# An antibody Fv against a TTHB210-like domain

The starting design was an antibody Fv modelled against a TTHB210-like domain-containing protein from Deinococci, where it sat mainly on surface loops. All structures and effects on binding described here were computed, not measured.

Target: MVGVLAQQAGEKAKRLGLPEGTVQLTPCVPGMGEHWAKPSDLPFGPIYGVMGEKVVFVEIMVSQTDFAAGKSWTEVLRPLKGYAIDHVDMEFLPKGHEGYEVPHYDIHAYFVSHTDHTKYCP

Starting design: VH: QITLKESGPTLVKPTQTLTLTCTVSGFSVTDYIMNWIRQPPGKALEWLGVIYLADQKFYNAAFMSRLTITKDNSKNQVVLTMNNMDPVDTATYYCARNRARRISRTIAYWGQGTLVTVSS VL: DIQMTQSPSSLSASVGDRVTITCKASQDISSSLAWYQQKPGKAPKLLIYDASTRFTGVPDRFSGSGYGTDFTFTISSLQPEDIATYFCQQYKDYPYTFGQGTKLEIK

Numbering is sequential along each chain. Heavy-chain CDR-H2 lay along target V23 to P27 and reached target A6 and Q7. Heavy-chain CDR-H3 met the acidic target loop from E98 to E101 and the region around target L42. Light-chain CDR-L3 touched target V4 and P39. Each new design was made from the best one so far, called the parent.

## CDR-H3 and CDR-H2 around target P27

The first design carried heavy-chain R101N. The arginine had formed a salt bridge and a backbone hydrogen bond with target E98. The change was predicted to improve binding, and this design became the parent. The asparagine rested against target P27, while heavy-chain R102 lost its hydrogen bond to target H35. These contacts do not explain the gain, though a compact side chain may have fitted more easily.

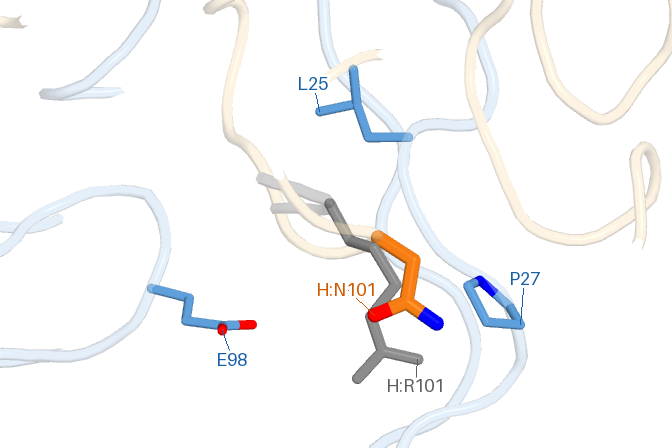
Heavy-chain R101N beside target L25, P27 and E98, with the old side chain gray, the new one orange and target residues blue. These views use one predicted model apiece and draw its polar contacts as dashes; only those that persist from model to model count as bonds in the text.

Heavy-chain L53F replaced a leucine that lay across target Q24, L25, T26 and P27. The design scored below the parent. Phenylalanine touched the same residues, but heavy-chain Y52 lost contact with target P39, and light-chain K92 gained a hydrogen bond to the backbone of target S40. The larger ring may have shifted how the antibody sat.

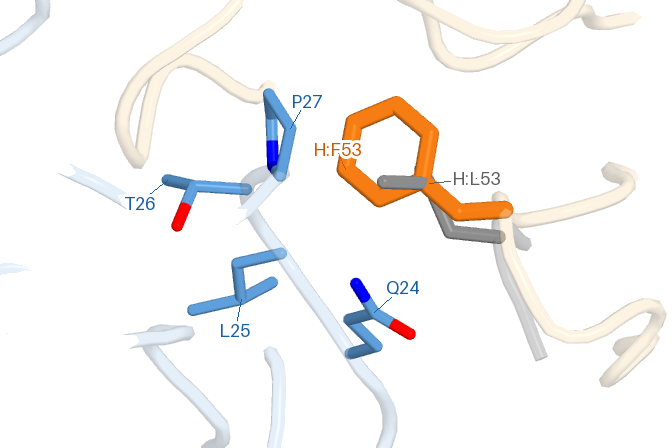
Heavy-chain L53F beside target Q24 to P27.

Heavy-chain L53P+N101E+I103V changed that leucine again, along with the asparagine on target P27 and an isoleucine touching target L42, M61 and G99. This design was predicted to bind far worse, and it could not be placed reliably. Proline may have constrained the backbone, or glutamate may have been repelled by the acidic target loop, but the effects could not be separated.

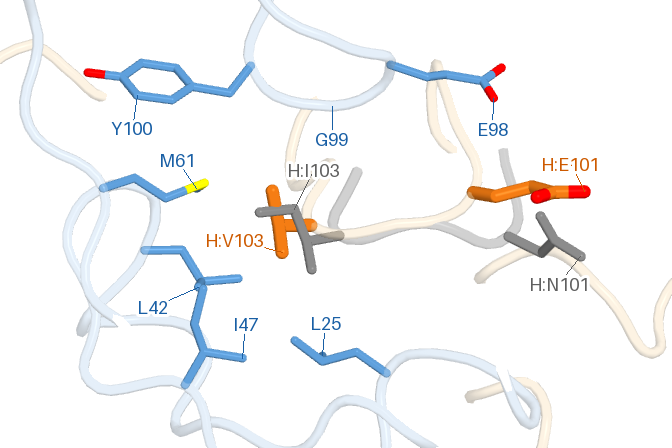
Heavy-chain N101E+I103V near target L42, M61, E98 and G99.

In heavy-chain R99K+N101Y, the old arginine had paired with target E101 and the asparagine had touched target P27. By the model, the result was less likely to bind. Lysine kept the salt bridge, tyrosine kept the proline contact, and heavy-chain I103 also reached target H35, so the contacts offer no clear reason for the decline.

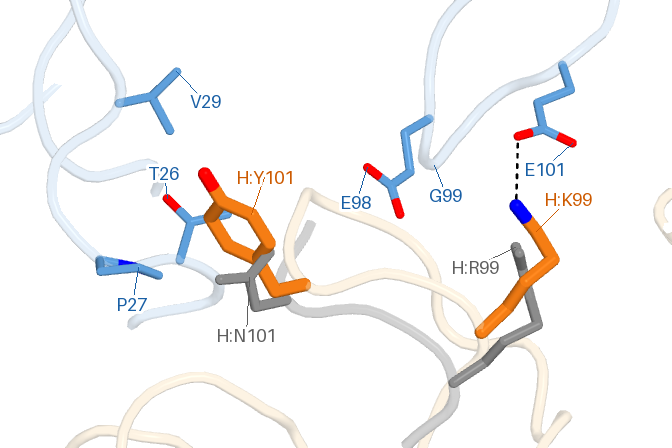
Heavy-chain R99K+N101Y near target P27, E98 and E101.

Next came heavy-chain L53Y+Q56S+I103K. The leucine had covered target Q24 to P27, and the isoleucine target L42, M61 and G99. The glutamine had touched target A9 and V23 and hydrogen-bonded to the backbone of target T22 and Q24. The design scored far below the parent, with no dependable binding arrangement. A charge beside hydrophobic residues, a bulky ring and the loss of glutamine's reach were all possible causes.

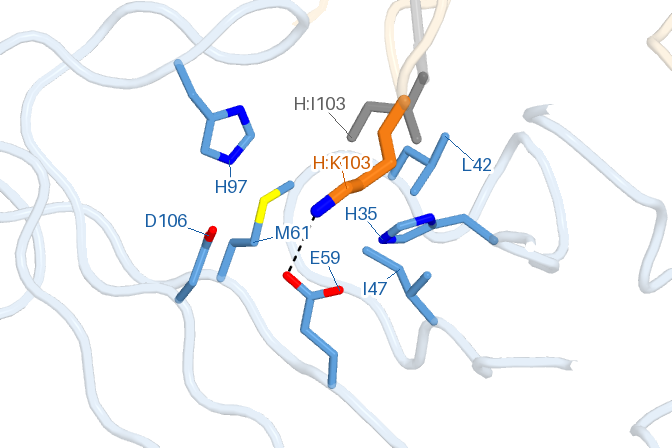
Heavy-chain I103K near target H35, L42, I47 and M61.

Heavy-chain I33V+R102G+I103T shortened three side chains. The first had grazed target L25, the second had leaned on target E98, and the third had met target L42, M61 and G99. Predicted binding improved greatly, and all three changes were carried forward.

Heavy-chain G102 formed a backbone-to-backbone hydrogen bond with target L25, and heavy-chain T103 settled against the same residue. The valine made no lasting contact. Heavy-chain N101 moved from target P27 to T26 and gained hydrogen bonds with target E98, while light-chain Y49 lost its bond to target E101. Glycine allows close approach and unusual backbone angles, which may have let the loop reseat, although no change was tested alone.

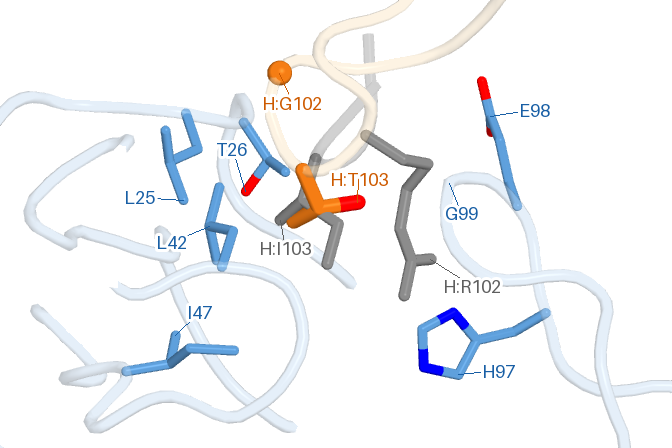
Heavy-chain R102G+I103T near target L25, T26, L42 and E98.

## CDR-H2 along target L5 to A9 and V23 to P27

Heavy-chain K57T replaced a lysine that only brushed target L5. The design scored about level with the parent, which was retained. Threonine found no steady partner, and heavy-chain Q56 gained a hydrogen bond to the backbone of target T22. The lysine side chain probably contributed little.

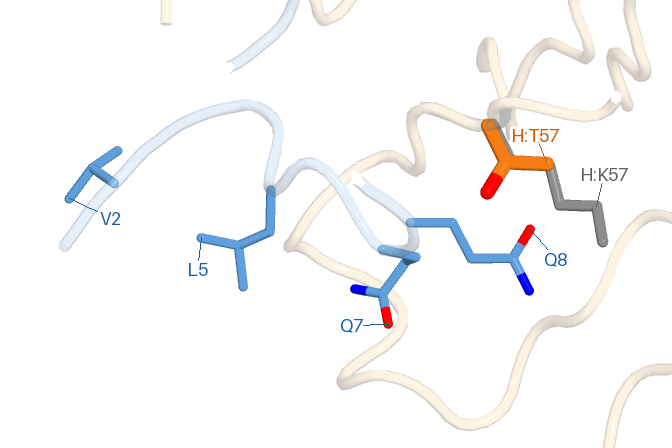
Heavy-chain K57T near target L5, Q7 and Q8.

Heavy-chain L53V+Q56I altered the leucine on target Q24 to P27 and the glutamine on target A9 and V23. The pair was predicted to impair binding severely, and its position on the target was uncertain. Both new residues branch close to the backbone, which may have suited this loop poorly. Valine also has less reach than leucine, and isoleucine lacks glutamine's hydrogen-bonding amide.

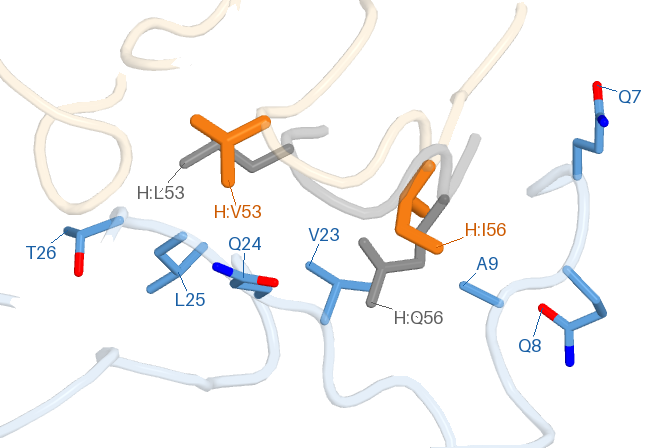
Heavy-chain L53V+Q56I near target A9 and V23 to T26.

Another design joined heavy-chain Y52E+L53S with light-chain Y49L. The heavy-chain tyrosine had rested on target V23, L25 and P39, and the leucine on target Q24 to P27. The light-chain tyrosine had scarcely reached target E101. The model rated this design much less likely to bind and gave no trustworthy placement. Putting polar residues against a largely hydrophobic patch was a plausible cause, though the light-chain change may have contributed.

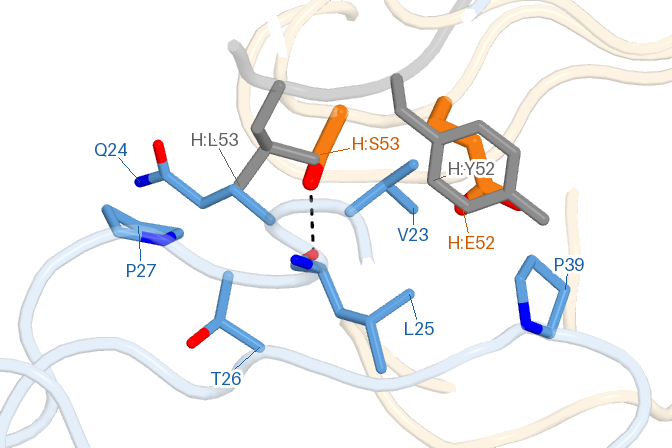
Heavy-chain Y52E+L53S beside target V23 to P27 and P39.

Heavy-chain Q56V+K57W+G102V changed the glutamine on target A9 and V23, the lysine near target L5, and the glycine bonded to target L25. It scored far below the parent, and no reliable contacts could be read. Valine may have crowded the space that glycine had left open, but either CDR-H2 change could also have mattered.

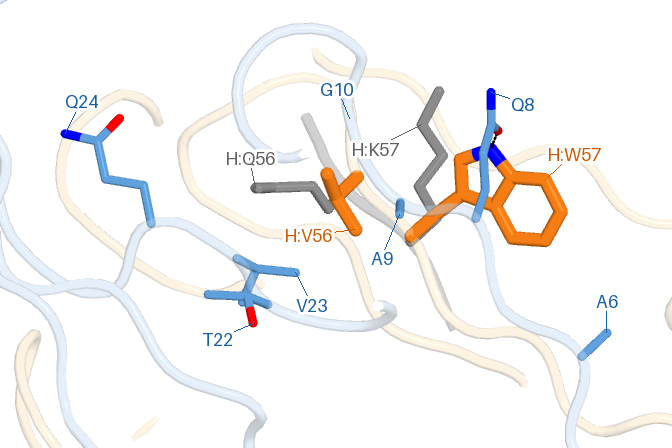
Heavy-chain Q56V+K57W near target A6, A9 and V23.

## CDR-H3 between target L25 and the acidic loop

Heavy-chain Y59N+G102V replaced a tyrosine that had no steady contact in the parent, together with the glycine bonded to target L25. Binding was predicted to be much worse. The new asparagine made a backbone hydrogen bond with target L5 and touched target Q7. The valine met target T26 and E98 but lacked the bond to target L25, and heavy-chain N101 lost its hydrogen bonds with target E98. Both designs containing heavy-chain G102V fell sharply, suggesting a need for glycine without proving it.

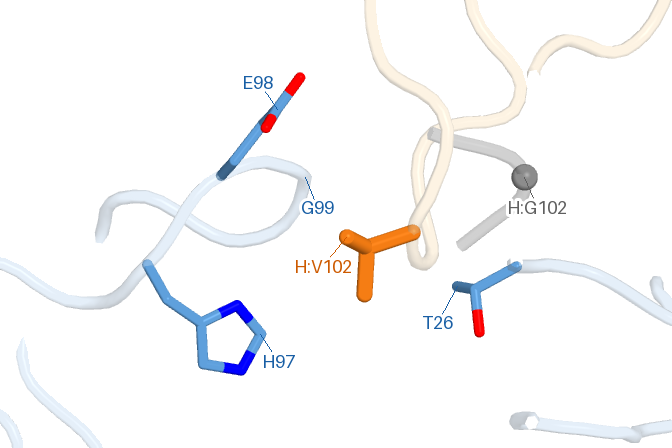
Heavy-chain G102V near target T26 and E98, with the old binder superimposed on the new pose.

Heavy-chain A100R lengthened a residue that had sat against target E98. This single change was predicted to impair binding greatly. Arginine kept that contact and added a salt bridge with target E101, but heavy-chain N101 lost its packing and hydrogen bonds with target E98. The added charge pair apparently could not repay the disturbance to its neighbour.

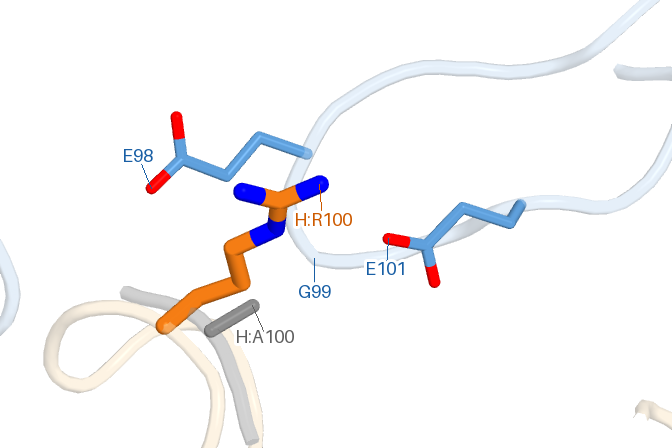
Heavy-chain A100R beside target E98, G99 and E101.

## The surface around target V23 and P39

Heavy-chain L53H exchanged the leucine spanning target Q24 to P27 for a polar ring. The design was far less likely to bind, by the model. Histidine hydrogen-bonded to target Q24 but touched none of the other three residues. Heavy-chain D31 also left target P27, and heavy-chain N101 lost a bond to target E98. Leucine's shape and broad nonpolar contact seemed worth more than the new hydrogen bond.

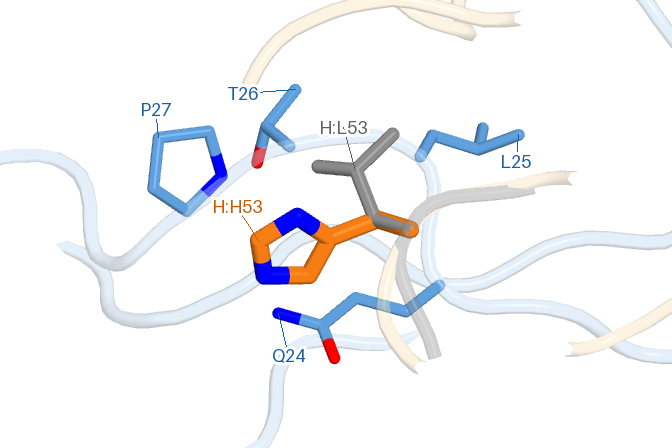
Heavy-chain L53H beside target Q24 to P27.

In heavy-chain Q56S+S104F, the glutamine had touched target A9 and V23, and the serine target G99. The result scored far below the parent. The new serine reached only target V23, while phenylalanine stayed on target G99. Heavy-chain T103 gained contacts with target L42 and G99, but heavy-chain N101 lost packing and a hydrogen bond at target E98. Either reduced reach in CDR-H2 or added bulk in CDR-H3 could have been responsible.

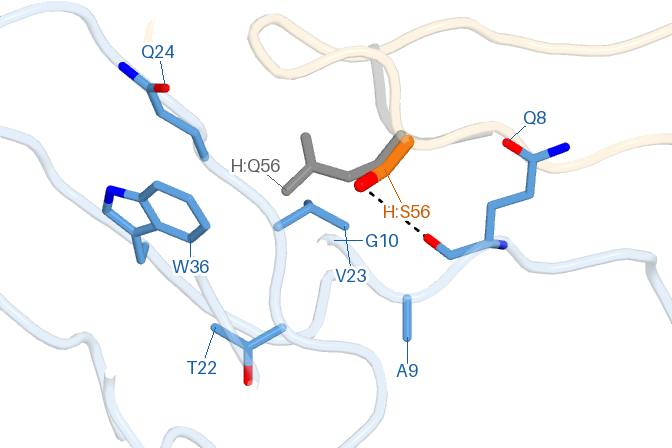
Heavy-chain Q56S near target A9, T22, V23 and Q24.

Heavy-chain T30K was combined with light-chain Y94F. The threonine had made no persistent contact, and the tyrosine had rested on target P39. The design was predicted to bind better, and both changes were kept. Phenylalanine touched target V4 as well as P39, and heavy-chain W47 also met target V4, although heavy-chain R105 lost its hydrogen bond to the backbone of target P39. Removing the hydroxyl may have favored a hydrophobic cluster. The lysine had no steady partner, but an indirect contribution could not be excluded.

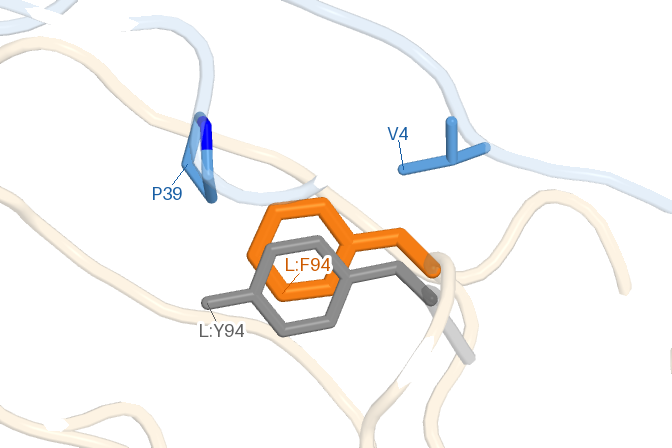
Light-chain Y94F beside target V4 and P39.

## The whole interface

That design was the best overall and scored far above the start. It carried heavy-chain T30K+I33V+R101N+R102G+I103T and light-chain Y94F.

Final design: VH: QITLKESGPTLVKPTQTLTLTCTVSGFSVKDYVMNWIRQPPGKALEWLGVIYLADQKFYNAAFMSRLTITKDNSKNQVVLTMNNMDPVDTATYYCARNRANGTSRTIAYWGQGTLVTVSS VL: DIQMTQSPSSLSASVGDRVTITCKASQDISSSLAWYQQKPGKAPKLLIYDASTRFTGVPDRFSGSGYGTDFTFTISSLQPEDIATYFCQQYKDFPYTFGQGTKLEIK

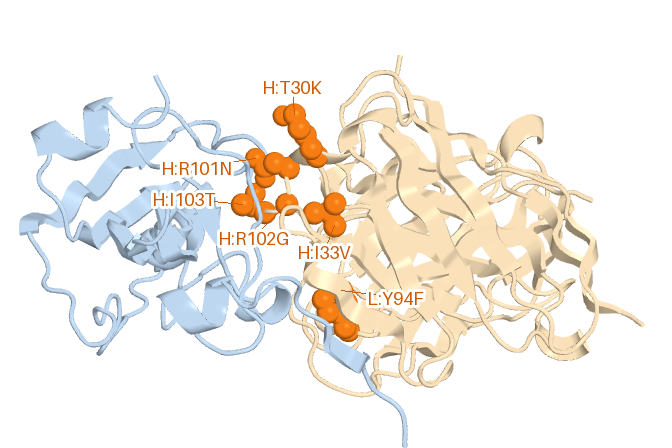
The final complex, with the target pale blue, the binder pale orange and side chains that differ from the start shown as orange spheres.

The predictions favored hydrophobic cover over target V23 to P27 and P39, supplied by aromatic heavy-chain Y52 and F58 and by heavy-chain L53. Every design that replaced this leucine scored lower, as did every design that replaced the long, polar heavy-chain Q56, though the latter was never changed alone. Light-chain F94 and heavy-chain W47 covered target V4, while heavy-chain K57, Y59 and A61 made backbone hydrogen bonds with target Q7, L5 and G3.

In heavy-chain CDR-H3, the predictions favored compact residues from A100 to S104, with G102 bonded to the backbone of target L25 and N101 bonded to target E98. On either side, heavy-chain R99 paired with target E101 and heavy-chain R105 reached target L42. The predictions argued against rings or polar residues at heavy-chain position 53, and against added bulk around heavy-chain N101, even when it brought a new salt bridge.